The target is bacterial orotate phosphoribosyltransferase, an enzyme of pyrimidine biosynthesis. Its binding site here spans strands, loops and parts of helices, and faces two helices of a 66-residue minibinder. Nothing below has been measured: all structures and binding outcomes are predictions.

Target sequence: MDITAARDELRSLLRERSVRHGTFKLSSGATSDFYVDCRQVTMDPRGMHLIAALMLDLTADLTGARAVGGLTMGADPIAGAIAFASATTDRPLAMFSVRKEPKGHGAGRQVEGPFPAEDGAPVIVVEDTMTTGASTRRAIEAIERDTKATVARVLVIVDRLEGGADGLRADGYDVHALFTRRDFD

Starting binder: QTLKQEFRQADRQFDQQINQVLEKNGGESEEDQQQISRIFQDNYQELKQIKQRFKEQGGSDEELEQ

Structure prediction before any mutation:
């Protein structure tokens, strides 16, 4: 698959189905001229196909990566698409999902799925939309609490440029976004 | 023309619907996210129908969006 053409097609799908310009009053009290809901694309068969190809390309250097996942539900279709596409490569990735709350009375795990057991196993965290980074931090904390895996990279479809990605980078996480809000100006 | 008016009305209605959800609870609850997803899906289908009808009259998406 031509990666440049795949990225251009995904941008067009997102612009057509997921991105709107207008005047939106955010919970922070700020006003934004941009709003995005990636689910119209991340749950679409063509969208899933393009996302998986692009994100596998973005992680080609992570030859030891063992799994991909993130906070349910936004991450789940992304992680599933990547895991499915990876099956025919020399670097298959298992899918995991991170619950918003621990299972049971707080003693249960938040990380679900076939997870690598090795200490320091590299894993990939995915997110559909990056805002403040709170969702991503919740997922990372659950992974570090429940497993001995290392978060090798964070992948985002759309970074809204609200500070979350920069904050995670300042904390030492390797964050890549396929697009930022500026790709839809 | 009426199709151009319908297109602009769909855009205005989208903005209003999203902001009503954001105004109540900031749009972060699961219920809010489900409603936002429905608003996006409904708006996309409505705009798609308007574009198809305009194309059948010999128009282009570019003309309609201006």
């Amino acid at each position: 698959m031509d990666i440049t053409a795949a990225r251009d097609e995904l941008r067009s799908l997102l612009r057509e189905r997921s991105v709107r310009h207008g005047t939106f009053k955010l919970s922070s009290g700020a006003t934004s001229d941009f709003y995005v809901d990636c689910r119209q694309v991340t749950m679409d068969p063509r969208g899933m196909h393009l996302i998986a190809a692009l994100m596998l390309d973005l992680t080609a250097d992570l030859t030891g990566a063992r799994a991909v996942g993130g906070l349910t539900m936004g991450a789940d279709p992304i992680a599933g698409a990547i895991a499915f596409a990876s099956a025919t490569t020399d670097r298959p990735l298992a899918m995991f999902s991170v619950r918003k709350e621990p299972k049971g009375h707080g003693a249960g795990r938040q990380v679900e799925g076939p997870f690598p057991a090795e200490d320091g196993a590299p894993v990939i965290v995915v997110e559909d939309t990056m805002t403040t980074g709170a969702s991503t931090r919740r997922a990372i904390e659950a992974i570090e609490r429940d497993t001995k895996a290392t978060v090798a990279r964070v992948l985002v479809i759309v970074d809204r440029l609200e500070g979350g990605a920069d904050g995670l980078r300042a904390d030492g996480y390797d964050v890549h976004a396929l697009f930022t809000r500026r790709d839809f100006d | 023309q009426t199709l151009k008016q319908e297109f602009r009305q769909a855009d205005r209605q989208f903005d209003q619907q999203i902001n009503q959800v954001l105004e109540k609870n900031g749009g972060e609850s699961e219920e809010d996210q489900q409603q936002i997803s429905r608003i996006f899906q409904d708006n996309y289908q409505e705009l798609k129908q308007i574009k198809q009808r305009f194309k059948e009259q010999g128009g282009s998406d570019e003309e309609l969006e201006q």

Each variant is made from, and compared with, the best design so far, called the template. Mutations are always in the binder, and the target's residues are marked as such.

## Variant 1: F40D and Y44Q

On helix 2, F40 packs against target S18, R20, Y35, V36, D37 and Q40, and Y44 against target E16 and R17. Are F40D and Y44Q worth making?

Result: Probably not; predicted binding falls sharply, and no reliable pose emerges. Replacing both rings with smaller polar groups likely removes too much packing.

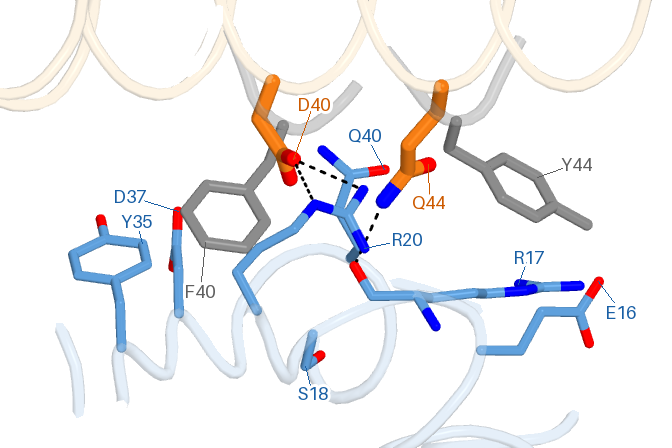
F40D and Y44Q near target E16, R17, R20 and Y35, with old side chains gray, new ones orange and target residues blue. Here and below, any dashes link polar atoms that lie close in one sampled model; a bond that most other predictions lack is treated as absent in the text.

## Variant 2: E30W and L47K

On helix 2, E30 has no lasting target contact and L47 grazes target R20. Which binds more tightly, the E30W/L47K variant or the template?

Result: The variant is predicted to, and becomes the template. W30 makes no lasting contact, and K47 puts a positive charge near target R20. Binder I18 picks up target Y35, while binder N19 leaves target F24. These contacts do not readily explain the gain.

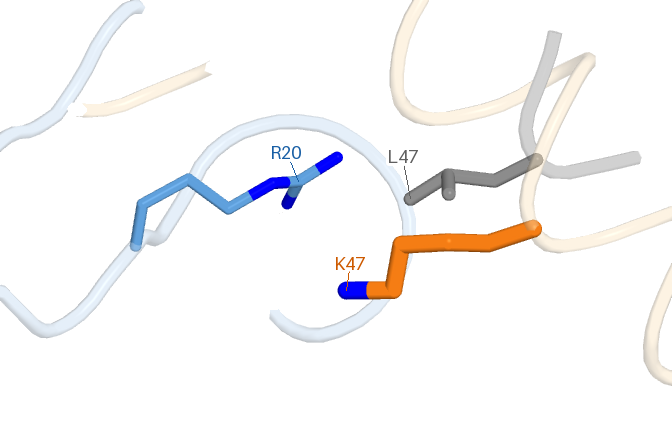
L47K beside target R20.

## Variant 3: D15E

D15, on helix 1, rests against target F24. Does D15E make the binder less sticky?

Result: No, it is predicted to be stickier, and D15E is kept. E15 packs against target G22, T23 and F24 and hydrogen-bonds to the T23 backbone. The extra methylene probably helps it reach this loop.

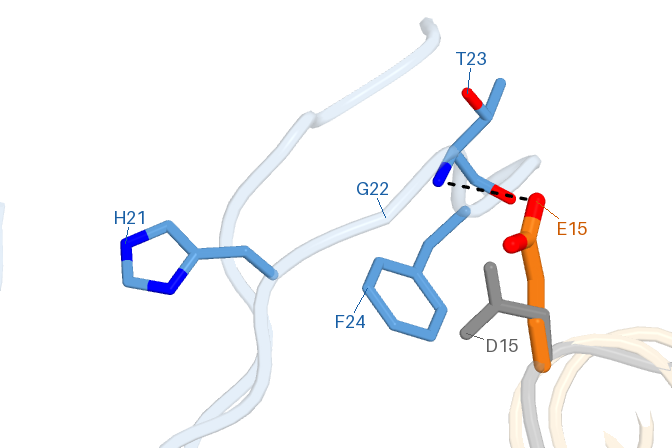
D15E with target H21, G22, T23 and F24.

## Variant 4: E15D and F40Y

E15 lies along target G22 to F24, and F40 sits among target S18, R20, Y35 and their neighbors. Does the E15D/F40Y variant gain or lose affinity?

Result: It loses much of its predicted affinity and has no dependable pose. Earlier designs docked with D15, so the tyrosine hydroxyl is the likelier problem, though it is not tested alone.

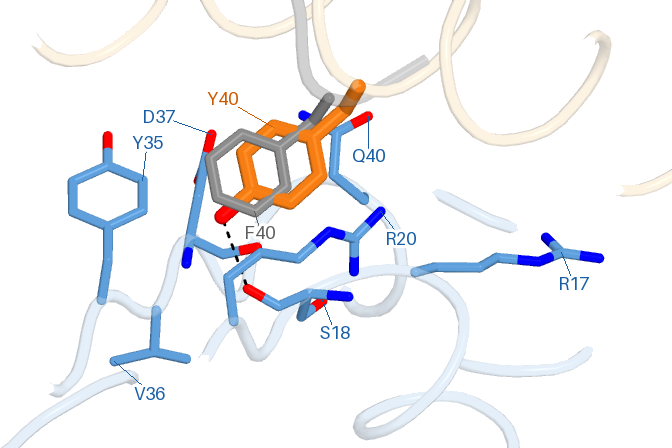
F40Y among target S18, R20, Y35, D37 and Q40.

## Variant 5: F40R

The F40 ring touches both positive R20 and negative D37 on the target. Does F40R outperform the template?

Result: No, it is predicted to underperform badly, with no trustworthy pose. A flexible, charged chain is probably a poor substitute for a flat, nonpolar ring here.

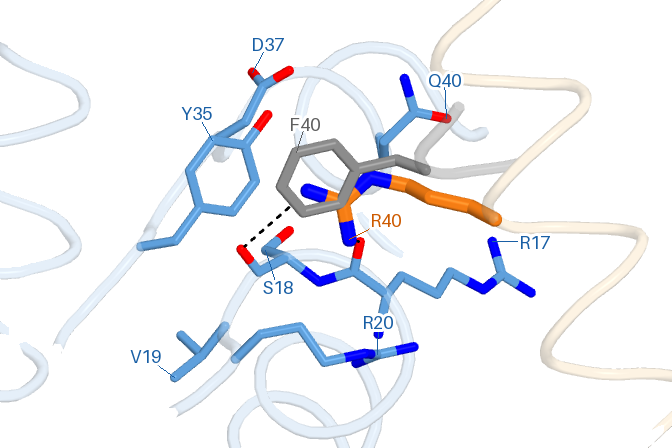
F40R near target R20, Y35 and D37.

## Variant 6: L22A

L22, on helix 1, lightly brushes target K25, L26, S27 and Y35. Is L22A worthwhile?

Result: Not for binding; little change is expected, and the template stays. A22 packs against target K25, and the leucine's bulk seems dispensable.

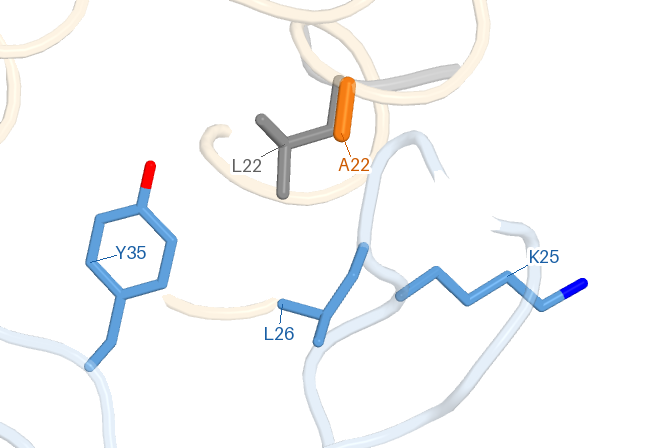
L22A with target K25, L26 and Y35.

## Variant 7: Q33N

Q33, on helix 2, packs against target R39 and makes two kinds of hydrogen bond with it, one involving backbone. Which binds more tightly, Q33N or the template?

Result: The template, by prediction. N33 keeps only the backbone bond, probably because its shorter side chain cannot reach as far.

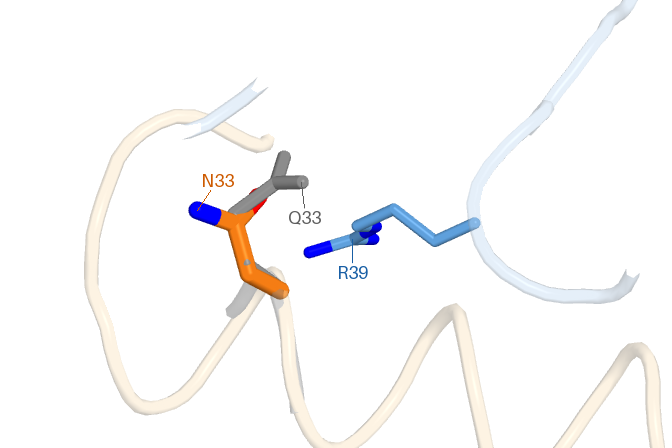
Q33N beside target R39.

## Variant 8: N19H

N19, on helix 1, hydrogen-bonds to the backbone of target T23 and K25. Is the binder less sticky with N19H?

Result: Yes, it is modelled as less sticky. H19 bonds only to target T23, and binder E15 stops packing against that residue. A ring apparently cannot bridge both backbone sites as the small amide does.

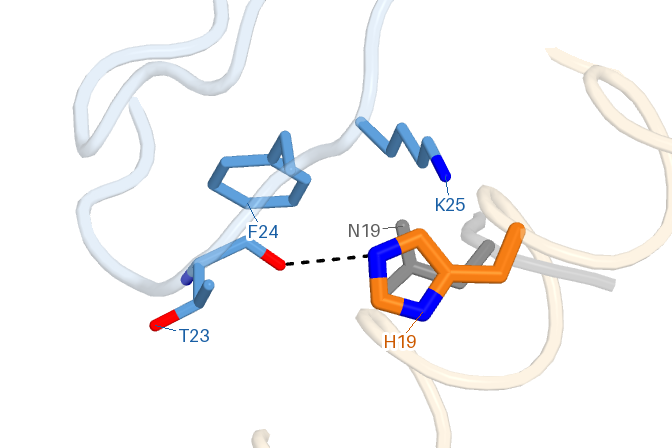
N19H with target T23, F24 and K25.

## Variant 9: E15R and S37N

E15 contacts target G22 to F24, while S37, on helix 2, hydrogen-bonds to target Q40. Does affinity rise or fall with E15R and S37N?

Result: Predicted affinity falls steeply. N37 keeps its bond, but R15 loses target T23 and binder F40 loses target V36. Charge reversal near target R20 and K25 may hurt, but the mutations cannot be separated.

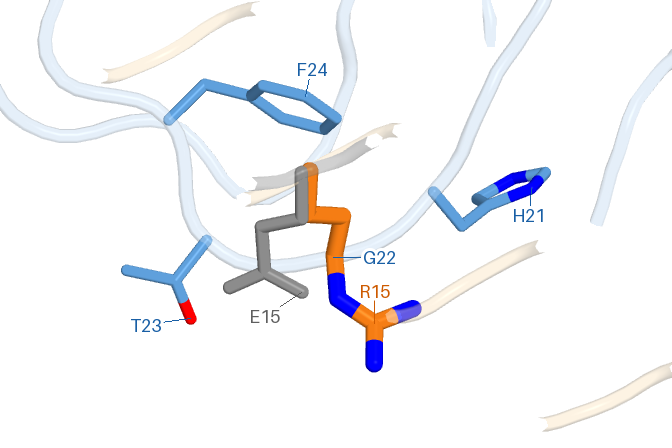
E15R with target G22, T23 and F24.

## Variant 10: I18V and Q41L

I18, on helix 1, packs against target F24 and Y35; Q41, on helix 2, just reaches target Q40. Does I18V with Q41L beat the template?

Result: No, it is predicted to bind less well. Both positions keep their partners, so the contacts offer no clear cause. Valine may cover the two rings less fully.

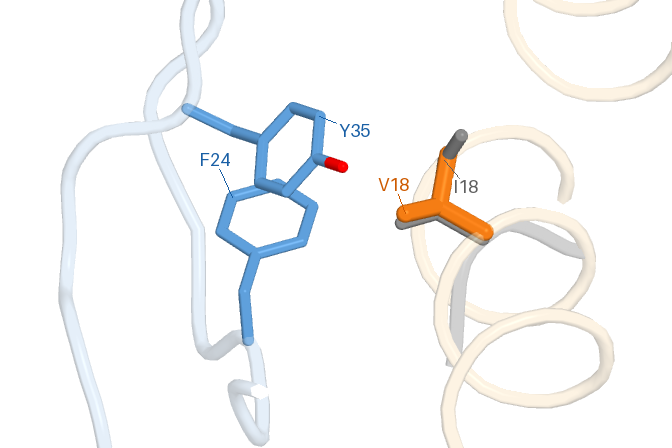
I18V with target F24 and Y35.

## Variant 11: Y44Q and K51R

Y44 lies against target E16 and R17, while K51, further along helix 2, has no stable contact. Are Y44Q and K51R worth trying?

Result: Probably not; a large drop in binding is predicted. Q44 keeps only target R17, R51 skims target E16, and binder F40 loses target V36. Both variants containing Y44Q fare poorly, suggesting the ring matters, though neither isolates it.

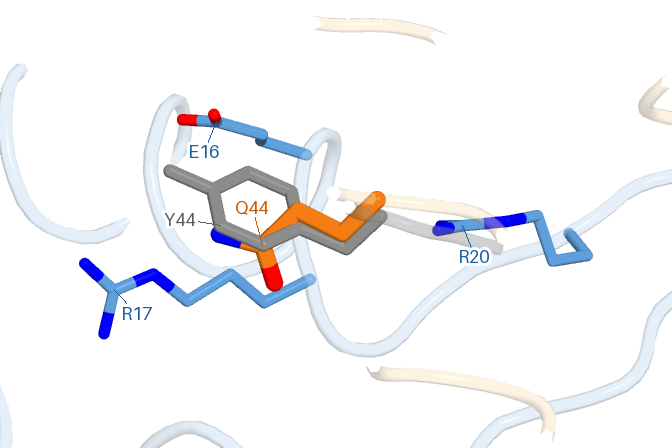
Y44Q with target E16, R17 and R20.

## Variant 12: E15I

E15 packs along target G22 to F24 and bonds to the target T23 backbone. Which binds more tightly, E15I or the template?

Result: Neither; they look equivalent in the prediction, so E15 stays. I15 retains target G22 and F24 without the hydrogen bond, so nonpolar packing may compensate. R15 lost the same contacts, which suggests that variant's drop had another cause.

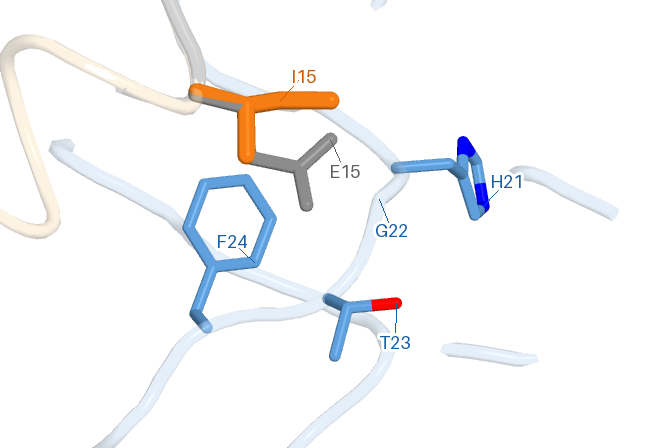
I15 from the E15I mutation near target G22, T23 and F24.

## Variant 13: Q1M and S37F

Q1, at the binder's N-terminus, makes no regular contact, and S37 hydrogen-bonds to target Q40. Do Q1M and S37F make the binder less sticky?

Result: No, it is computed to be stickier, and both carry forward. F37 packs against target R39 and Q40, with a backbone hydrogen bond to the latter, although binder Q33 loses one bond to R39. M1 stays off the interface, so the new packing is the likelier, though unisolated, cause.

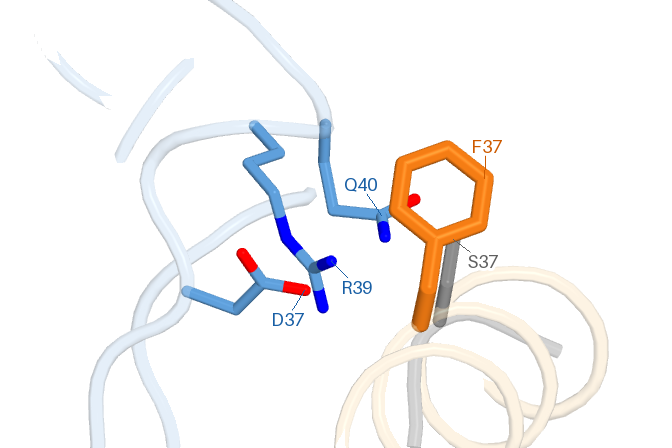
S37F with target D37, R39 and Q40.

## Variant 14: F40W

F40 nestles between target S18 and R20 and the target stretch from Y35 to Q40. Does F40W gain or lose affinity?

Result: It loses heavily in predicted affinity. W40 adds target R17 and V19 and a hydrogen bond to target D37, but gives up target V36. Other contacts rearrange, with binder Q33 and F37 losing their backbone bonds. The larger ring probably shifts the binder out of its seat.

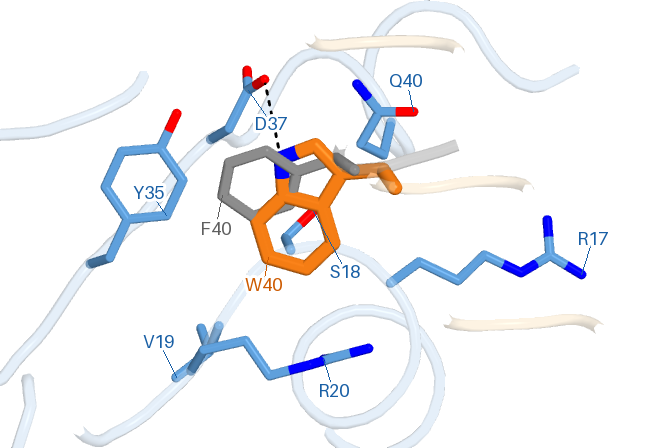
F40W among target R17, V19, R20, Y35 and D37.

## Variant 15: F14V and Q41A

F14, on helix 1, packs against target R20 and F24, and Q41 grazes target Q40. Does F14V with Q41A outperform the template?

Result: No, it is expected to underperform. V14 reaches only target R20, and A41 remains peripheral. Binder N19 regains target F24, while binder F40 loses target V36. Lost ring packing is a plausible cause, though Q41A may contribute.

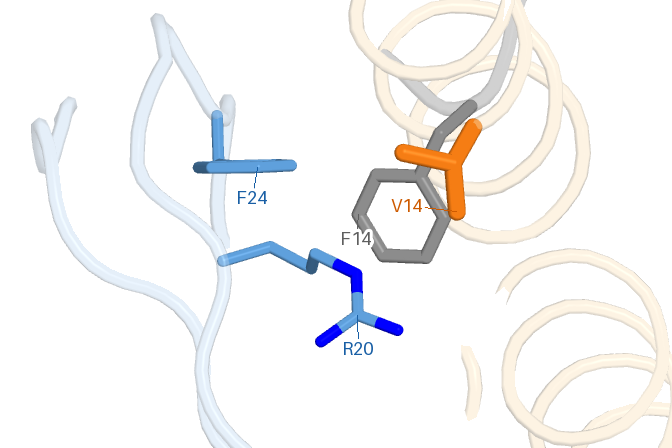
F14V with target R20 and F24.

## Variant 16: F37L

F37 covers target R39 and Q40. Is F37L worth it?

Result: Not for binding; it is predicted to be about level, and F37 stays. L37 packs only against target R39, while binder Q41 takes up packing on target Q40 and binder F40 trades its packing there for a backbone bond. Nonpolar bulk seems sufficient without a ring.

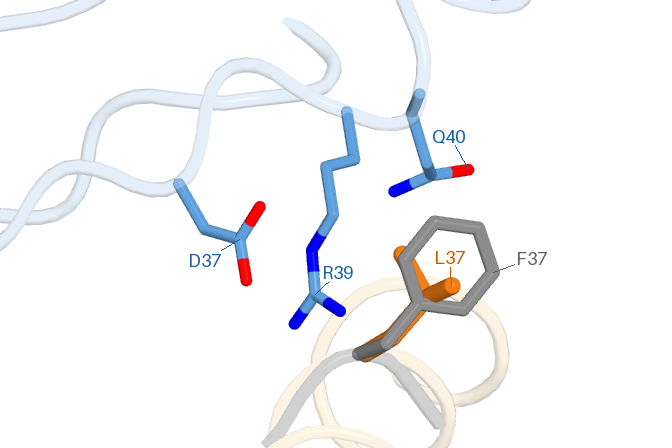
F37L with target D37, R39 and Q40.

## Variant 17: N19Q and F37D

N19 bridges the backbone of target T23 and K25, and F37 packs against target R39 and Q40. Which binds more tightly, N19Q/F37D or the template?

Result: The template, by a wide predicted margin. Q19 bonds to and packs against target K25 but loses target T23. The binder's new aspartate forms a salt bridge with target R39, yet sits close to the target's own D37. Repulsion, lost packing and the broken backbone bridge may all contribute.

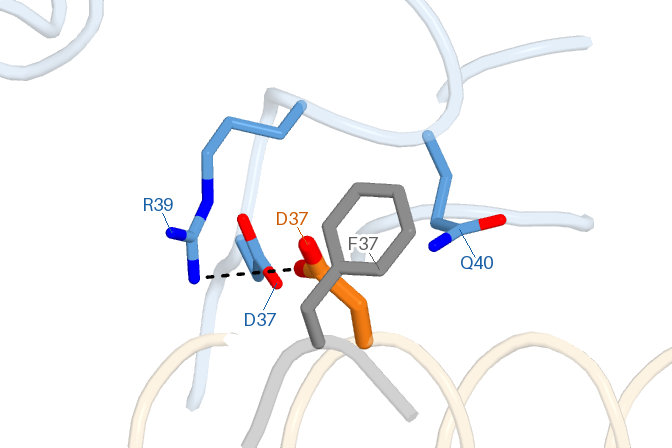
F37D with target D37, R39 and Q40.

## What the target wants

The best design is variant 13, which carries Q1M, D15E, E30W, S37F and L47K and is predicted to bind far better than the start.

Final binder: MTLKQEFRQADRQFEQQINQVLEKNGGESWEDQQQIFRIFQDNYQEKKQIKQRFKEQGGSDEELEQ

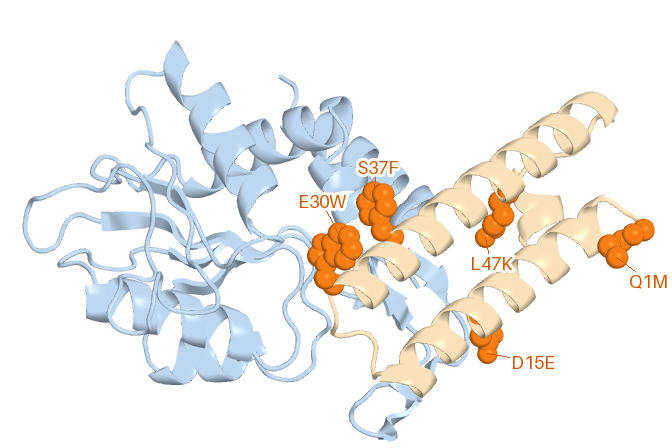
The final complex, with the target pale blue, the binder pale orange and side chains that differ from the start as orange spheres.

Above all, the predictions favor phenylalanine at binder position 40; every variant replacing it, with a charged residue or another aromatic, fares far worse. Elsewhere on helix 2, they favor a large nonpolar residue at 37 against target R39, and glutamine over asparagine at 33. Y44 over target E16 and R17 looks worth keeping, though it is only tested in paired mutations.

On helix 1, they favor asparagine at 19 to bridge the backbone of target T23 and K25, and glutamate or isoleucine at 15 to reach target G22 and F24. Paired mutations also point to keeping F14 and I18 against target F24, whereas position 22 tolerates alanine.

The predictions argue against shrinking the main packing residues, placing a negative charge near target D37, or enlarging position 40 for the sake of extra contacts.